Biochemist: What is the target, and where does the binder sit?

Structural biologist: It is CutA, a divalent-cation tolerance protein from an Elusimicrobiota bacterium. The binder, a nanobody, sits against a helix near the C-terminus, the tail that follows and some neighbouring basic residues. All structures and outcomes here are computed, not measured.

Biochemist: The target sequence is MENRYCVCLITAADKNQANKIAEILVEQRLAACVNIIPQIKSIYRWQEKIEKSEEFLLIAKTRSKLSKDIIRAVKEKHTYSVPEVIFTSIEDGSEEYLDWLGANTLFSSNIAPDKEDKSK

The starting nanobody is QVQLQESGGGTVQPGGSLKLSCSAAPEGILRKMEVGWFRQAPGQEREFVAGITPALDITYYADSVKGRFTISRDNAMNAVYLQMNSVKAEDTAVYYCAAIDVEDSSTSWSGIDYWGQGTQVTVSS

Here is the predicted structure of the unmutated complex.
Amino acid sequence: MENRYCVCLITAADKNQANKIAEILVEQRLAACVNIIPQIKSIYRWQEKIEKSEEFLLIAKTRSKLSKDIIRAVKEKHTYSVPEVIFTSIEDGSEEYLDWLGANTLFSSNIAPDKEDKSK
Amino acid sequence: QVQLQESGGGTVQPGGSLKLSCSAAPEGILRKMEVGWFRQAPGQEREFVAGITPALDITYYADSVKGRFTISRDNAMNAVYLQMNSVKAEDTAVYYCAAIDVEDSSTSWSGIDYWGQGTQVTVSS
């Protein structure tokens, strides 16, 4: 199965963090587009209690090969929290959109593999 | 086995033009690939120059070459070209063709499946 493109889900604590992450990802061509969904409710177990919080959800459209670059960029920004950055492959899409996605993201990862990996 | 071969390099005067070619084997293979040009000057890291998408041939460029270089694909010739116009001394480098196979590639570590061996471009008076 070919998994050239992916959707990246990122949770941000507030509006300023969400905007900053989205802007950096697009500016650095690590994502072609980032949707920001405000006012999501997060429900999770923490210290044996069910906790609830309001957060922001970012949906980034990008290349699968840029996943490590995105994780690094998110971690370098204002949140050093555990990376709430997960990826799901895009199974299919319109050719025009996927080409646009490719044209607006980096051709290759900035985290280049060593020479041994290239020879494989 | 996919093989990429660059050609068309040489010496060109500042302000001049040069056209690079990236030919591939087996025949027809570049039709399914996103293709890019990279370059490397002595003592510097390899940098992206231009790319062309596989379905609609959407082109995109590094800021340093935008408006001066044009990438194009000719599926009948199984080739991708880089037209270099208004060249500058800073364009002196070894130019490499790179390709991503959109049907068979699944590596997440780099995303580039194939590299050519490079062709030298020298901009000098």

Numbering runs sequentially along each chain, not by an antibody scheme. Does Gly36Asp + Asp57Pro in the nanobody raise, lower or preserve binding?

Structural biologist: It lowers predicted binding sharply. Gly36 in CDR1 only grazes target Phe107, and Asp57 in CDR2 grazes target Asp99. The variant has no reliable placement. A charge beside an aromatic ring, or proline constraining the loop, could be responsible.

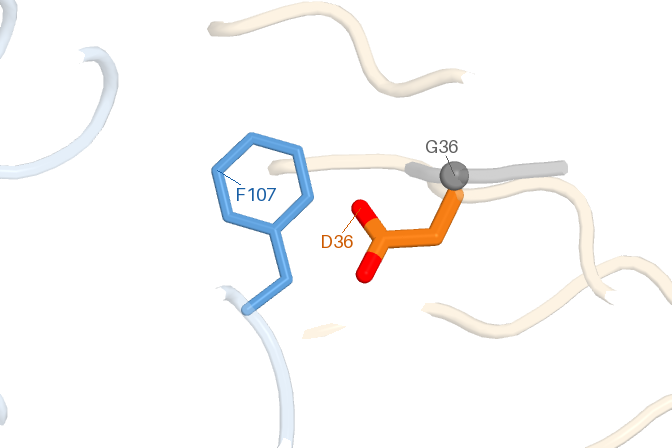
Gly36Asp beside target Phe107, with old side chains in gray, new ones in orange and target residues in blue. The close-ups each come from a single predicted structure, whose polar contacts are dashed; the description keeps to bonds found in a majority of the models.

Biochemist: Would Ser106Ile + Ile112Ser make a stronger or weaker binder?

Structural biologist: Much weaker, by prediction. In CDR3, Ile112 rests against target Phe107 and Ser108, whereas serine finds no lasting partner. Ile106 merely brushes the target's N-terminus. The binder shifts and loses a backbone hydrogen bond to target Ser109. Lost hydrophobic packing is a plausible cause.

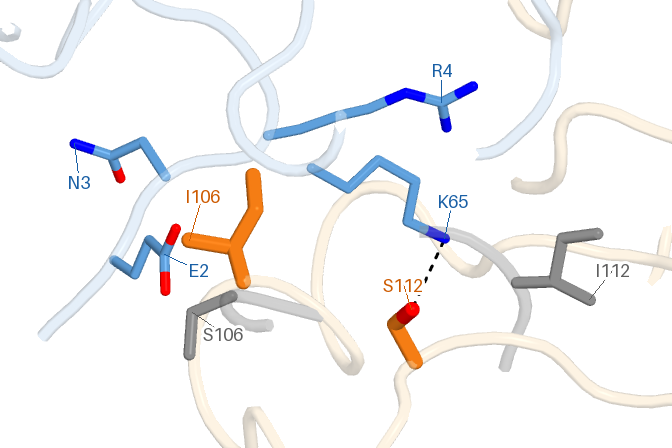
Ser106Ile + Ile112Ser with target Glu2, Asn3, Arg4 and Lys65, the old binder overlaid on the new pose.

Biochemist: In what direction, if any, does Tyr60Phe + Val102Leu + Ile112Gly move binding?

Structural biologist: Steeply downward in the model, with no dependable pose. Phenylalanine lacks the hydroxyl that Tyr60 hydrogen-bonds to target Arg63, leucine adds bulk where Val102 meets target Arg4, and glycine removes a side chain from against target Phe107. Any of these could contribute.

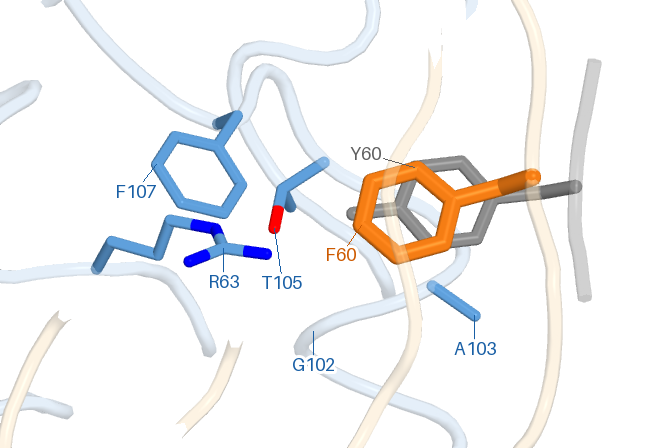
Tyr60Phe with target Arg63, Ala103 and Phe107.

Biochemist: Would Pro54Val + Glu103Tyr + Trp109Tyr be a step backward?

Structural biologist: No, predicted binding stands about still. Position 54 grazes target Asp99 either way, position 103 loses a faint contact with target Glu2, and the ring at 109 moves from target Pro113 to Ala112. The starting sequence remains the working design.

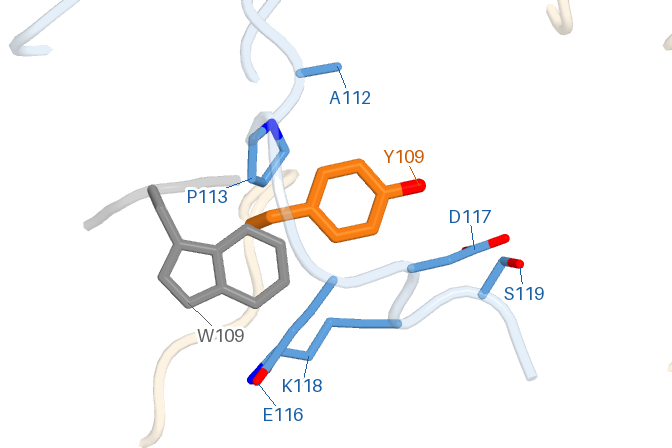
Trp109Tyr beside the target tail, including Ala112 and Pro113.

Biochemist: Does Thr53Ile + Ser105Thr + Ile112Val raise, lower or preserve binding?

Structural biologist: It raises predicted binding and becomes the working design. Ile53 gives up threonine's hydrogen bond to target Asp99 and lies against target Gly102 and Ala103. Thr105 reaches target Asn3. The smaller Val112 still covers target Phe107, while its backbone hydrogen-bonds to target Asp114 and Lys115. The binder shifts, and its Asp104 pairs with target Lys115. Closer engagement of the tail may explain the gain, though no single substitution can take credit.

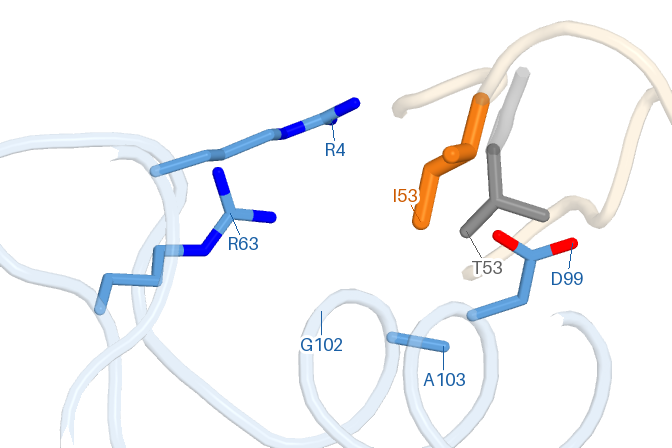
Thr53Ile with target Asp99, Gly102 and Ala103.

Biochemist: With Ile58Leu + Trp109Ala + Ser110Asn, is that design stronger or weaker?

Structural biologist: Far weaker, as modelled. Trp109 now lies along target Lys68 and the tail, hydrogen-bonding to target Asp69 and Ser109; alanine keeps none of this. Leu58 adds contact with target Ala103, and Asn110 trades a hydrogen bond to target Lys65 for a backbone one to target Ser109. Two other backbone bonds to the tail disappear, so the missing ring need not be the cause.

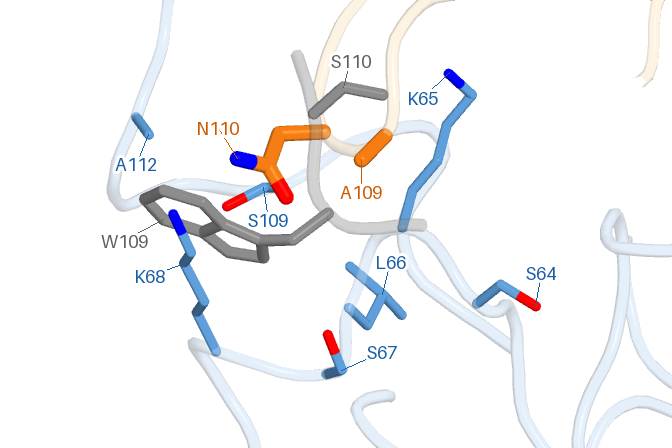
Trp109Ala + Ser110Asn with target Lys65, Lys68, Ser109 and Ala112.

Biochemist: Which way, if any, does Val102Leu alone move binding?

Structural biologist: Far downward, by prediction. Val102 in CDR3 sits against target Arg4, and with leucine no convincing complex emerges. Both are hydrophobic, so the spot probably suits valine's shorter, beta-branched shape.

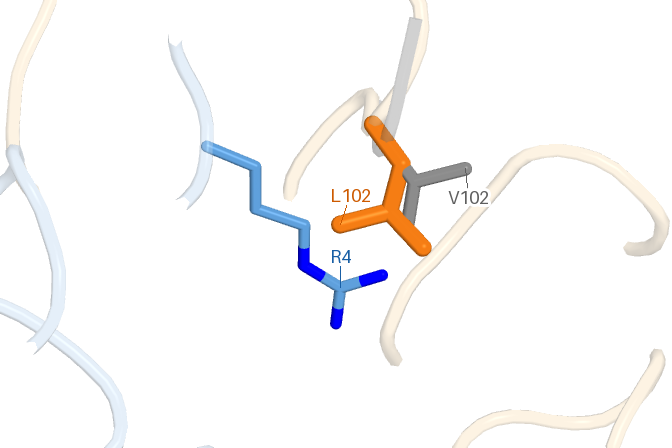
Val102Leu beside target Arg4, overlaid on the earlier pose.

Biochemist: Is Glu34Ile + Val35Tyr a step backward?

Structural biologist: Yes, expected binding worsens greatly, and the placement becomes uncertain. Glu34 forms salt bridges with target Arg4 and Arg63, which isoleucine cannot do. That seems the likeliest cause, although tyrosine also adds bulk where Val35 skims target Phe107.

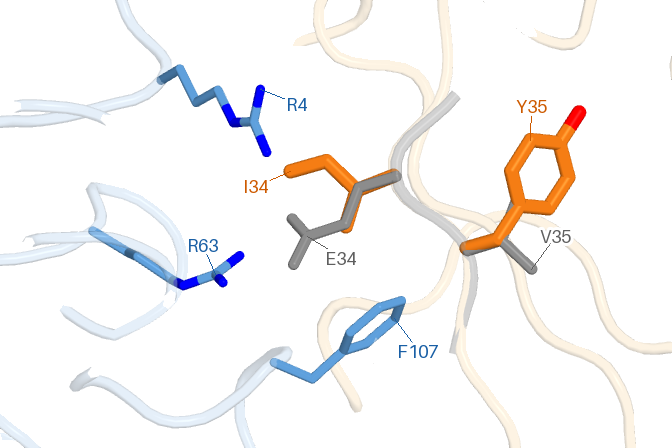
Glu34Ile + Val35Tyr with target Arg4, Arg63 and Phe107, overlaid on the earlier pose.

Biochemist: Does Trp109Tyr alone raise, lower or preserve binding?

Structural biologist: It roughly preserves predicted binding and is not kept. Tyrosine loses tryptophan's extensive packing and hydrogen bonds, and only brushes target Lys65. The contacts do not explain why this costs so little.

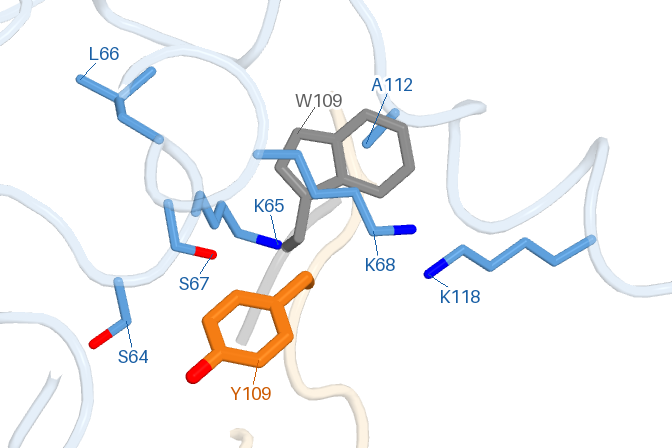
Trp109Tyr with target Lys65, Lys68 and Ala112.

Biochemist: Would Val35Pro give a stronger or weaker binder?

Structural biologist: Neither; the prediction is comparable to before. Both residues just skim target Phe107. Elsewhere, binder Leu56 gains contacts with target Glu96 and Asp99 while CDR3 loses bonds to the tail, perhaps an even trade. The working design keeps valine.

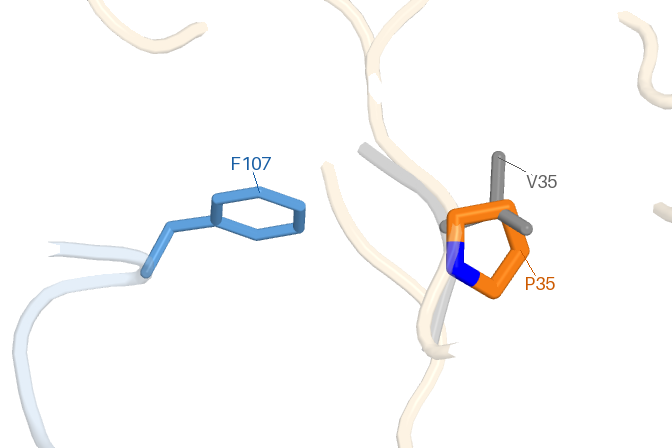
Val35Pro beside target Phe107.

Biochemist: Where, if anywhere, does Ser108Pro + Gly111Glu take binding?

Structural biologist: Sharply downward in the model, leaving no trustworthy pose. Both original residues hydrogen-bond through their backbones to target Lys65, and Gly111 also to target Pro113. Adding proline and removing glycine both restrict backbone geometry, which may keep CDR3 from fitting.

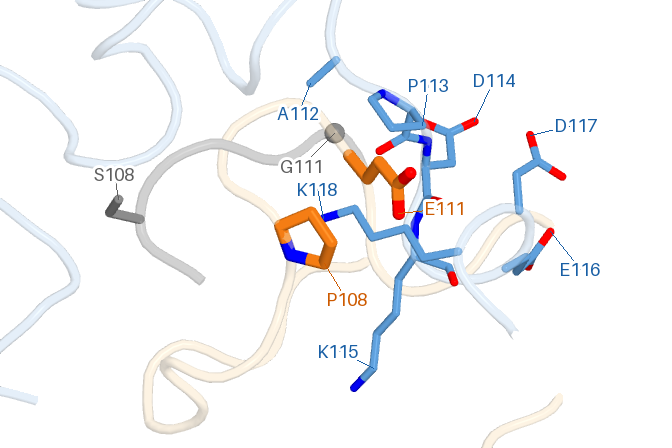
Ser108Pro + Gly111Glu beside target Ala112 through Lys118, overlaid on the earlier pose.

Biochemist: Would Asp113Thr set the binder back?

Structural biologist: Yes, predicted binding is far worse. Asp113 in CDR3 forms a salt bridge with target Lys65 and touches target Lys115. With neutral threonine the binder finds no reliable position, suggesting that the charge matters between these lysines.

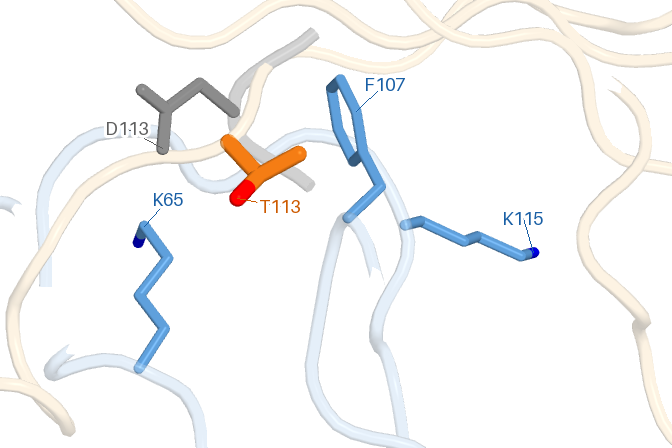
Asp113Thr with target Lys65, Phe107 and Lys115.

Biochemist: Does Ile100Leu raise, lower or preserve binding?

Structural biologist: It raises computed binding and joins the working design. Either isomer contacts target Lys65 and Phe107, but with leucine the binder shifts. Its framework Arg46 hydrogen-bonds to the backbone of target Asp114, its Leu56 reaches target Glu96, and its Asp104 switches from target Lys115 to Lys118, while contacts with target Pro113 are lost. Moving the side chain's branch point apparently lets the whole interface settle better.

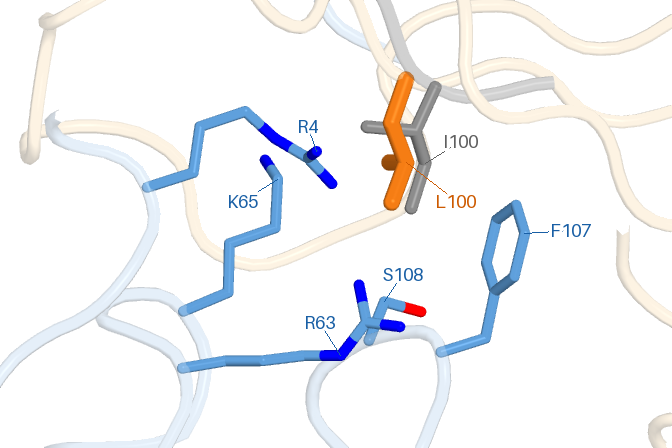
Ile100Leu with target Arg63, Lys65 and Phe107.

Biochemist: Is the binder stronger or weaker with Pro54Val + Ala55Ser + Val112Ile?

Structural biologist: Much weaker, by prediction, with no credible pose. Pro54 and Ala55 only graze target Asp99 and Glu95, and Val112 rests on target Phe107. Val54 and Ile112 are both tolerated in earlier designs, so serine or the changed context may be responsible; the contacts cannot settle it.

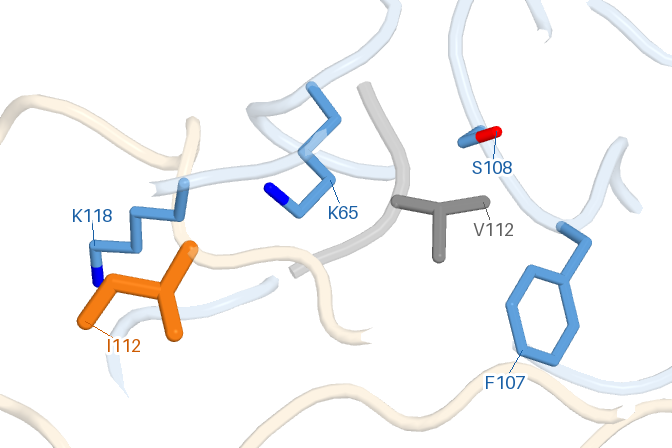
Val112Ile with target Lys65, Phe107 and Ser108, overlaid on the earlier pose.

Biochemist: In what direction, if any, does Ile53Gln + Trp109Asp + Ser110Asp move binding?

Structural biologist: Downward, as modelled. Gln53 loses contact with target Ala103. Trp109 here lies along target Glu116, Asp117 and Lys118, whereas aspartate meets only target Pro113. Asp110 keeps the backbone bond to target Ser109, but the binder shifts and its Arg46 loses the bond to target Asp114. Two added negative charges may sit poorly near the tail's acidic residues.

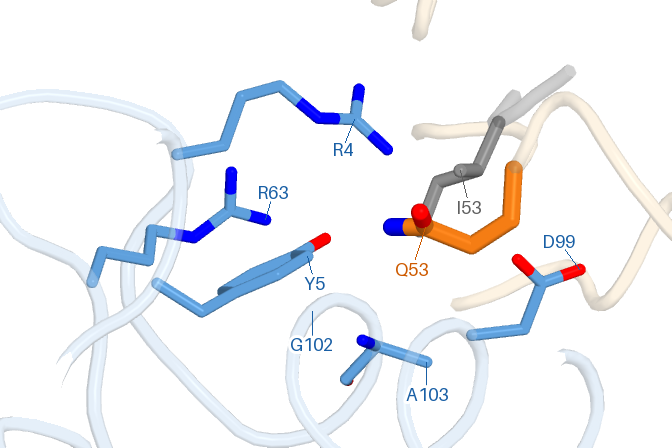
Ile53Gln with target Asp99, Gly102 and Ala103.

Biochemist: Would Val35Pro + Ile53Thr be a step backward?

Structural biologist: No, a predicted step forward, and both are kept. Thr53 regains its hydrogen bond to target Asp99 while still touching target Ala103. Binder Ala55 recovers its backbone bond to that aspartate, and binder Tyr60 meets target Phe107 as binder Glu34 leaves the ring. Pro35 still hardly touches the target and made little difference alone earlier. That points toward threonine, but the two are not separated here.

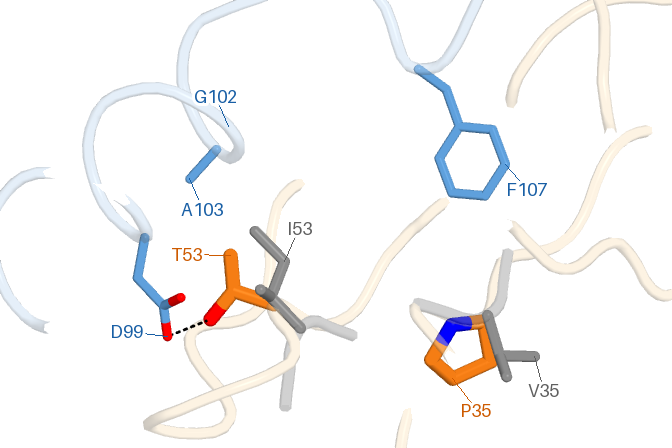
Val35Pro + Ile53Thr with target Asp99, Gly102, Ala103 and Phe107.

Biochemist: Which design is best overall?

Structural biologist: This one, which differs from the start by Val35Pro + Ile100Leu + Ser105Thr + Ile112Val. Its predicted binding is far better, and its interface is modelled with confidence. Its sequence is QVQLQESGGGTVQPGGSLKLSCSAAPEGILRKMEPGWFRQAPGQEREFVAGITPALDITYYADSVKGRFTISRDNAMNAVYLQMNSVKAEDTAVYYCAALDVEDTSTSWSGVDYWGQGTQVTVSS

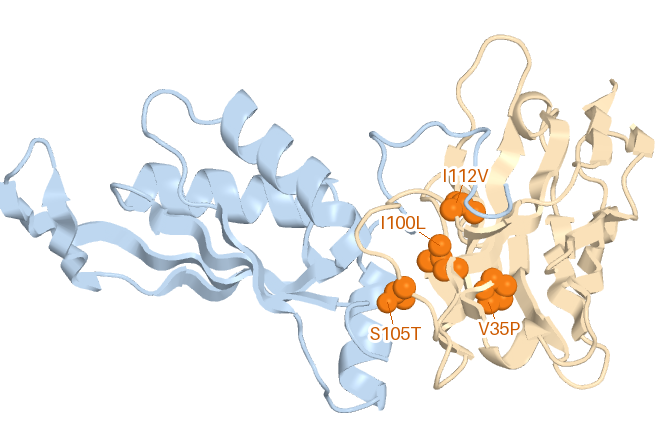
The final complex, with the target pale blue, the binder pale orange and side chains that differ from the start as orange spheres.

Biochemist: So what does this target want from a binder?

Structural biologist: The predictions favor a hydrophobic cradle for target Phe107, built from binder Phe38, Phe48, Tyr60, Ala98, Leu100 and Val112. Around it they favor matched acids: binder Glu34 for target Arg4 and Arg63, and binder Asp113 for target Lys65. Target Asp99 appears best served by a small hydroxyl at binder position 53 and the nearby CDR2 backbone. Shape matters too, with leucine preferred over isoleucine at binder position 100 and valine over leucine at 102, while 109 accepts tryptophan or tyrosine.

The predictions argue against neutralizing those acids. Less certainly, since the substitutions come in combinations, they also disfavor serine or glycine at binder position 112, acids at 109 and 110, and stiffening CDR3 where its backbone bonds to target Lys65 and the tail.